Researcher: The target is large ribosomal subunit protein uL29 from Blattabacterium: MKNSEIKTLLIDDLIYEIQVHEKNYQNIKFYHSIKIHKNPMIIRILRRKIARLKTELNKKINDRKTKKI

The starting antibody Fv, numbered sequentially along each chain, is: VH: QVQLVQSGAEVKKPGASVKVSCRASGYSLFSDFISWVRQAPGQGLEWMGWILFELGRTDYSQKLQGRVTMTTDTSTNTVYMELRTLQSDDTAVYYCARSASDGEYDDDDDAFDVWGQGTTVTVSS VL: DVVMTQSPLSLPVTLGQPASISCRSSQSLLNSKGNTYLNWFQQGPGQSPRRLIYKASNRASGVPDRFSGSGSGTDFTLKISRVEAEDVGVYYCMQDLQEPITFGGGTKVEIK

Here is the predicted structure of the unmutated complex.
């Protein structure tokens, strides 16, 4: 999923996507620790994706405090 | 089909705490916001705060900040509200009410579209 | 905080006659997208509140068409075109434009 598409997700979609990617991140991180994965950039890419999803989720939750905009 | 079922009435002394449960049936609360609203005898309605069910994230009314804690148990589809350091003016009926966050349009949250039956909390010496 | 003021506090009505309840907010409830965050609830004797109207004028599911909401900005009205016995209870307006979510003081409707 591209970064521009993250802003279109609703709160339930964001919660789901974070859960999916965190599970994938833990699996890949485990396989890297036992030398199965050879590309450490995948770990970095997933970490950044999860961080962006969490940033948008926090924004959407905070937007519920005031609906003026 | 959706119901919010609350725990039974409580009688407490000043200084005690109360913990009220609110369980949803027929529906998973996942991304819903559950608010708590209280009503003192013969009085109007007062919003206490909300909890986002799946994440356990909360926002409390400033009046009650520091005395209220809301939590979730996702395995039982239940929300809890604890109010500490009870005084006589905390005597009220306490309601849980849901607001769905996943409308088909951006701002189609159904604010307080389902209410629990209420839990009477009486604080007396 | 947005202050919600209802009038009258008590509204004795005759069965079959119209009834009208006023709600005023201390600031506009209209947002930049054109939505007005004003809701109406009815609380029958000994019962939980139930939602009647959302976004100022939309009837909630299962609410009879004798209930209608109108108004914009800061002045809002709930109308019952022909009062029935089950319409007794206390009516509350509520704003959910911004936290803290606040309610009007209530209007008690009773049959005279």
């Amino acid at each position: 999923m591209k970064n521009s598409e993250i802003k279109t997700l609703l709160i339930d979609d964001l919660i789901y996507e974070i859960q999916v990617h965190e599970k994938n991140y833990q699996n890949i991180k485990f396989y890297h620790s036992i030398k199965i994965h050879k590309n450490p950039m995948i770990i970095r890419i997933l970490r950044r994706k999860i961080a962006r999803l969490k940033t948008e989720l926090n924004k959407k939750i905070n937007d519920r405090k005031t609906k003026k905009i | 089909q959706v119901q919010l079922v609350q725990s039974g009435a409580e009688v407490k002394k000043p200084g005690a705490s109360v913990k009220v449960s609110c369980r949803a049936s027929g529906y998973s609360l996942f991304s819903d916001f559950i608010s708590w609203v209280r009503q003192a005898p013969g009085q109007g309605l007062e919003w206490m705060g909300w909890i986002l069910f799946e994440l356990g994230r909360t926002d409390y009314s400033q009046k009650l900040q520091g005395r209220v804690t809301m939590t979730t148990d996702t395995s039982t589809n239940t929300v809890y509200m604890e109010l500490r350091t009870l005084q006589s003016d905390d005597t009220a009926v306490y309601y849980c009410a849901r607001s769905a966050s996943d409308g088909e349009y951006d701002d189609d949250d159904d604010a307080f579209d389902v209410w629990g039956q209420g839990t009477t909390v009486t604080v007396s010496s | 905080d947005v202050v919600m003021t209802q009038s009258p506090l008590s509204l004795p009505v005759t069965l079959g006659q119209p009834a009208s309840i006023s709600c005023r907010s201390s600031q506009s409830l209209l947002n930049s997208k054109g939505n007005t965050y004003l809701n109406w609830f009815q609380q029958g004797p000994g019962q939980s509140p139930r939602r009647l109207i959302y976004k100022a004028s939309n009837r909630a599911s299962g609410v009879p068409d004798r209930f209608s909401g109108s108004g914009s900005g800061t002045d809002f009205t709930l109308k019952i075109s022909r009062v029935e016995a089950e319409d007794v209870g206390v009516y509350y307006c509520m704003q959910d434009l911004q936290e803290p979510i606040t309610f009007g003081g209530g209007t008690k409707v009773e049959i005279k």

Modeller: All structures and binding outcomes here are computer predictions, not measurements.

Researcher: What does heavy F33A/S101V do?

Modeller: It is predicted to weaken binding sharply. Heavy F33 rests against target I11 and R64, and heavy S101 against I11, but the variant has no reliable pose. Losing the aromatic ring could leave a gap, though either mutation may be responsible.

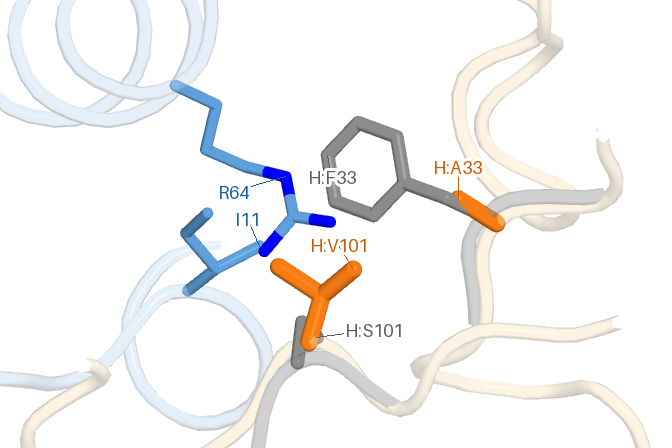
Heavy F33A/S101V is overlaid on the earlier pose by target I11 and R64, with old side chains gray, new ones orange and target residues blue. Throughout, dashed lines are the polar contacts of just the one model drawn; the discussion ignores those that don't recur across predictions.

Researcher: And heavy E54Q, in CDR-H2?

Modeller: Predicted affinity is lower. Glutamine still touches target I15 and Q19 but loses glutamate's hydrogen bond to Q19. The carboxylate is probably the better acceptor for that amide.

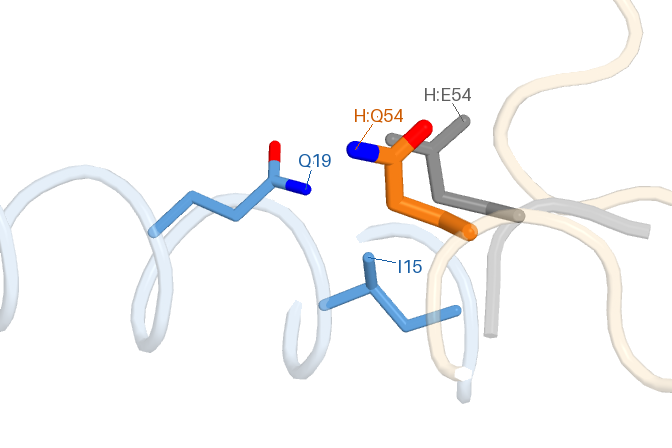
Heavy E54Q is shown with target I15 and Q19.

Researcher: How about heavy S31N?

Modeller: It is predicted to be very harmful. Serine sits against target D12 from CDR-H1, and with asparagine the complex cannot be placed confidently. There may be room only for a small side chain.

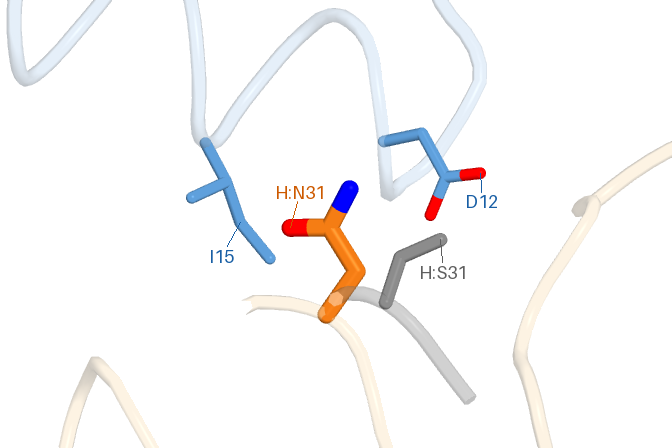
Heavy S31N is shown with target D12 and I15.

Researcher: What about heavy L55I with light K33L?

Modeller: Predicted binding weakens. Isoleucine keeps leucine's contacts with target I15 and L57, and light position 33 only grazes target I69 either way. Heavy F30 loses target D12 while other contacts form, so the cause is unclear.

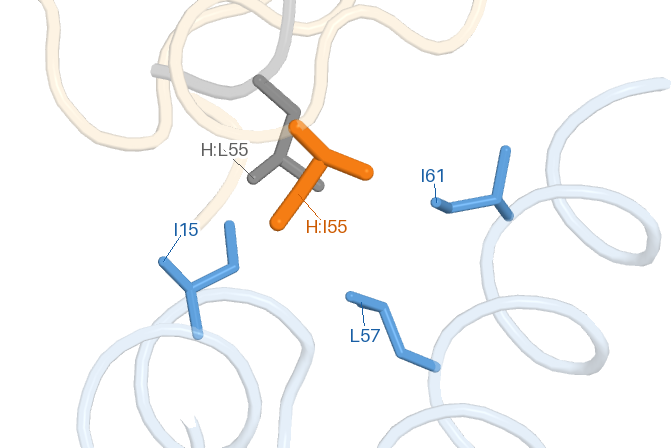
Heavy L55I is shown with target I15, L57 and I61.

Researcher: Next is light D96G/Q98W, in CDR-L3.

Modeller: Predicted affinity falls steeply. Light D96 forms a salt bridge with target K67, while light Q98 touches target T66 and hydrogen-bonds to K68. The variant has no dependable pose, plausibly because it gives up polar partners for this lysine-rich tail.

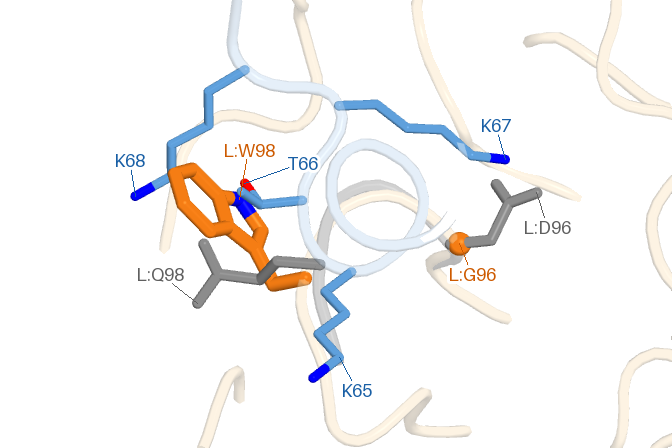
Light D96G/Q98W is overlaid on the earlier pose by target K65 to K68.

Researcher: What happens with heavy E104R/D106Q, in CDR-H3?

Modeller: The pair is predicted to strengthen binding and becomes the current lead. Neither position holds a steady target contact before or after. Elsewhere, heavy S31 gains a hydrogen bond to target D12, and heavy D102 settles against target I11, bonding to its backbone. Reducing this acidic loop's charge may ease repulsion near D12.

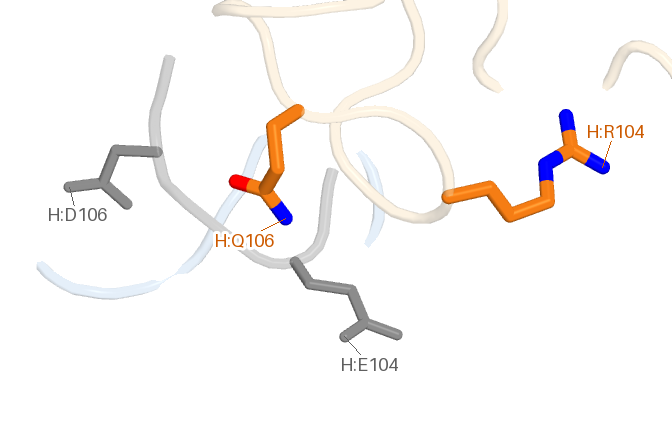
Heavy E104R/D106Q is shown with the old binder overlaid on the new pose and no target residue close enough to draw.

Researcher: From there, heavy L52F?

Modeller: Binding is predicted to be much weaker. Leucine lies against target I15 and I61, and phenylalanine also reaches I11. However, heavy F33 loses I11, heavy L55 loses I15, and heavy S31 no longer nestles against target D12. The ring seems to crowd its neighbours.

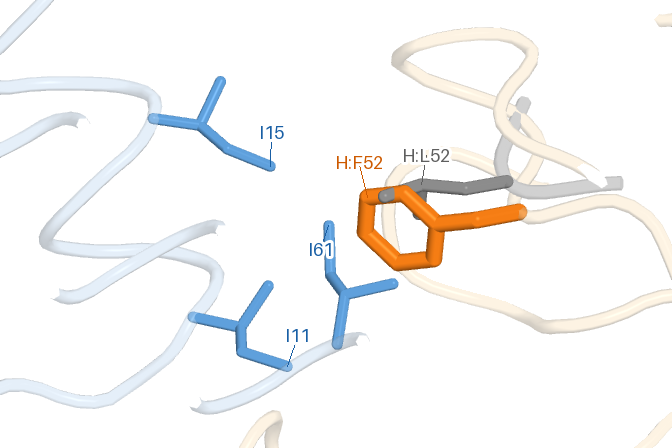
Heavy L52F is shown with target I11, I15 and I61.

Researcher: And heavy F30W?

Modeller: That is predicted to be harmful. Phenylalanine spans target D12, I15 and Q19, whereas tryptophan touches I15 and Y16. Heavy D102 also loses its bond to the target I11 backbone. The larger ring may fit this helix face less well.

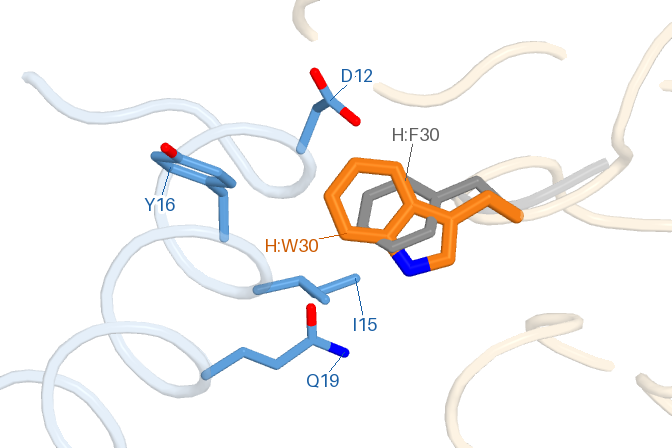
Heavy F30W is shown with target D12, I15, Y16 and Q19.

Researcher: What does heavy D102Y/G103N give?

Modeller: Predicted affinity is higher, making this the current lead. Tyrosine keeps aspartate's contact with target I11 but drops L10 and the backbone bond. Asparagine only brushes target L10 and D12. Heavy S99 gains hydrogen bonds to target R64, and light D96 a backbone bond to target K67. This step alone cannot separate the two mutations.

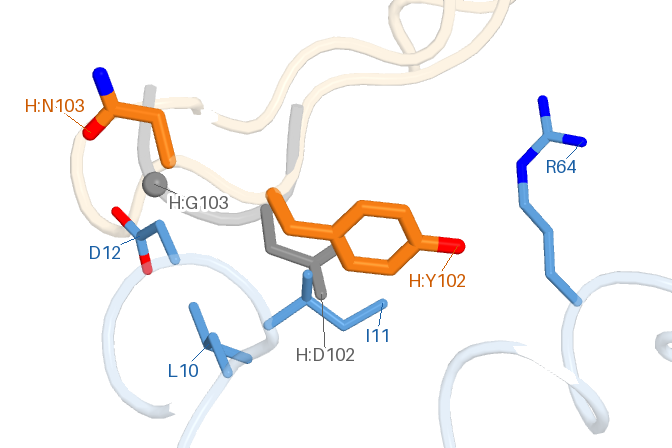
Heavy D102Y/G103N is shown with target L10, I11, D12 and R64.

Researcher: How about heavy L55A with light S32R?

Modeller: Together they are predicted to weaken binding greatly. Heavy L55 covers target I15, and light S32 hydrogen-bonds to the target K68 backbone. No trustworthy pose emerges for the variant. Alanine offers less hydrophobic surface and arginine brings positive charge to a basic tail, so either could hurt.

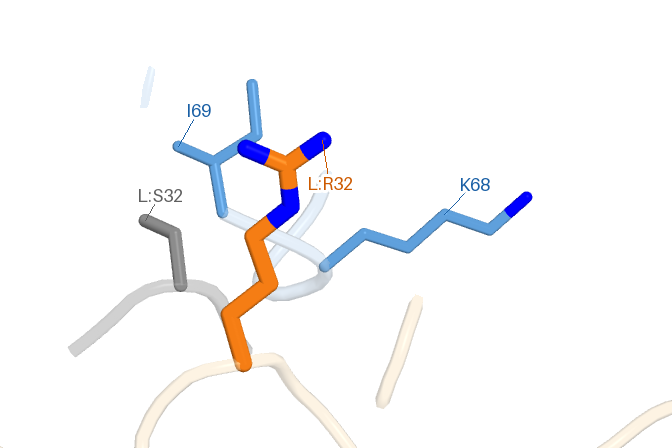
Light S32R is shown with target K68 and I69.

Researcher: What if glycine returns, with heavy N103G?

Modeller: The reversal is predicted to be helpful and gives the new current lead. Where asparagine hardly touches the target, glycine makes backbone-to-backbone hydrogen bonds with target I11 and D12, probably because it can approach more closely. Heavy Y102 gains a bond to the target R64 backbone, and heavy S31 regains its bond to D12. The earlier gain therefore traces to D102Y.

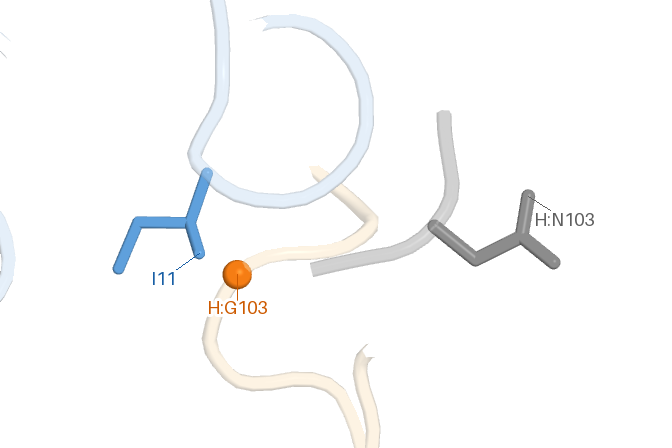
Heavy N103G is shown by target I11, with the old binder overlaid on the new pose.

Researcher: Next comes heavy E54S with light K33L.

Modeller: Predicted affinity is far lower. Serine loses the bond to target Q19 and scarcely reaches I15, while light position 33 loses its faint touch on target I69. Heavy Y102 also loses its bond to target R64. This fits a preference for glutamate at heavy 54, but K33L may contribute.

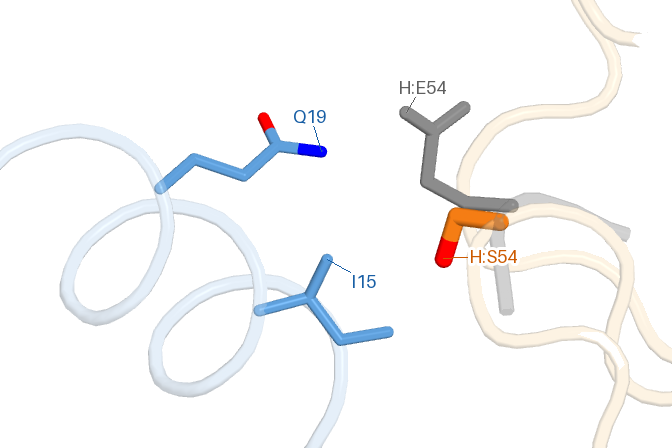
Heavy E54S is shown with target I15 and Q19.

Researcher: And heavy L55W/Y102E?

Modeller: This pair is predicted to weaken binding. Tryptophan leaves target I15 for I18, K54 and L57, and hydrogen-bonds to N58, while heavy R57 loses its own N58 bond. Glutamate gives up tyrosine's packing against target I11 and K67, but forms a salt bridge with R64 and backbone bonds with I11 and D12. The new contacts apparently fail to repay the lost ones.

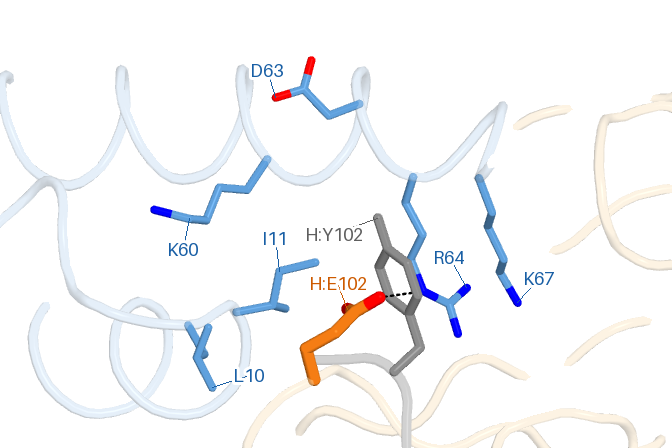
Heavy Y102E is shown with nearby target residues, including I11, R64 and K67.

Researcher: What about heavy Y102F alone?

Modeller: Predicted binding drops sharply. Tyrosine lies against target I11, R64 and K67 and bonds to the R64 backbone, whereas phenylalanine merely skims D12. Heavy G103 and D108 lose backbone bonds to the target too. Only a hydroxyl is removed, suggesting that it anchors the ring and loop.

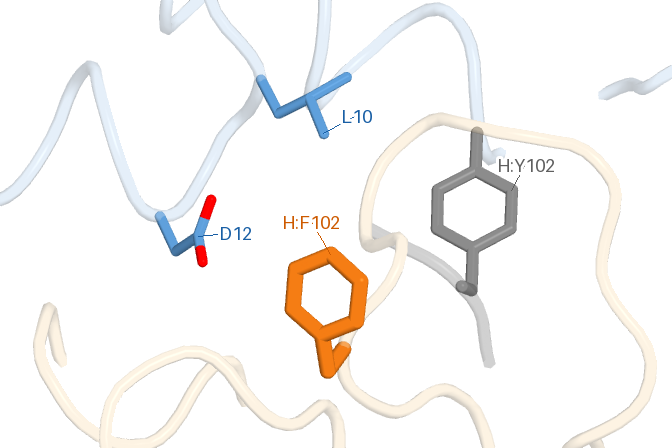
Heavy Y102F is shown by target L10 and D12, with the old binder overlaid on the new pose.

Researcher: How does heavy S99T/G103V fare?

Modeller: It is predicted to be severely harmful. Threonine loses serine's hydrogen bond to target R64, and valine trades glycine's backbone bonds with target I11 and D12 for contact with L10. As with asparagine, a side chain at heavy 103 may block close approach, though S99T could share the blame.

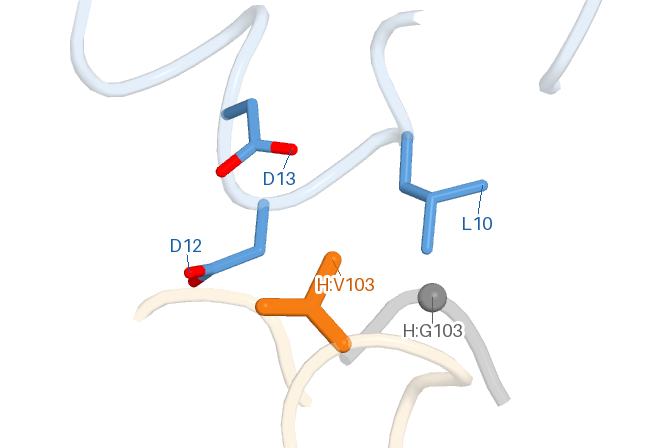
Heavy G103V is shown by target L10, D12 and D13, with the old binder overlaid on the new pose.

Researcher: And light E99Q?

Modeller: Predicted affinity goes down. Both residues touch target K65 and pair with its backbone, but heavy Y102 loses its R64 bond and K67 contact, and heavy G103 its I11 bond. The local contacts don't explain this, though losing negative charge beside the basic tail might.

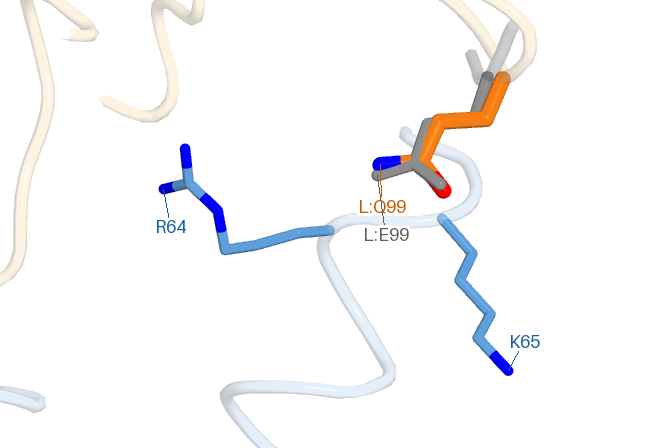
Light E99Q is shown with target R64 and K65.

Researcher: Which design is best overall?

Modeller: The one carrying heavy D102Y/E104R/D106Q, with a confidently modelled interface and predicted affinity far above the start: VH: QVQLVQSGAEVKKPGASVKVSCRASGYSLFSDFISWVRQAPGQGLEWMGWILFELGRTDYSQKLQGRVTMTTDTSTNTVYMELRTLQSDDTAVYYCARSASYGRYQDDDDAFDVWGQGTTVTVSS VL: DVVMTQSPLSLPVTLGQPASISCRSSQSLLNSKGNTYLNWFQQGPGQSPRRLIYKASNRASGVPDRFSGSGSGTDFTLKISRVEAEDVGVYYCMQDLQEPITFGGGTKVEIK

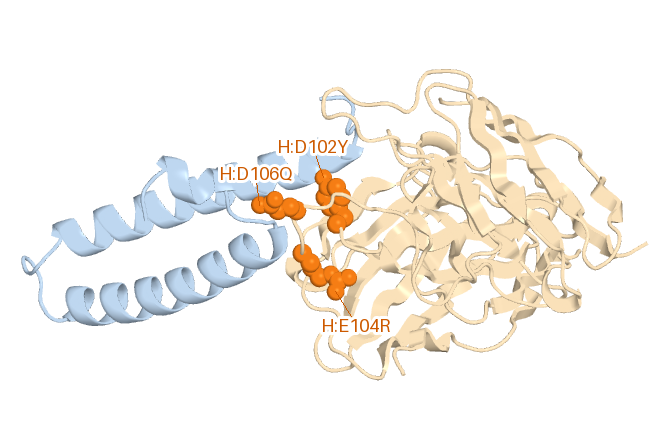
The final complex shows the target in pale blue, the binder in pale orange and the changed side chains as orange spheres.

Researcher: So what does this target want from a binder?

Modeller: The predictions favor snug hydrophobic cover over target I11, I15 and I61, supplied by heavy F30, F33, L52 and L55. At the polar edge, they favor a small heavy S31 beside target D12 and the carboxylate of heavy E54 for Q19. In CDR-H3, they favor tyrosine at 102 to reach target R64, glycine at 103 for backbone pairing, and fewer acids across 104 and 106.

The target's basic stretch from R64 to K68 is modelled as pairing with acidic and hydrogen-bonding partners, including heavy S99 and D110 and light S32, D96, Q98 and E99. The predictions argue against larger residues at heavy 30, 31, 52 and 103, removing the hydroxyl at heavy 102, and neutralizing heavy E54 or light E99.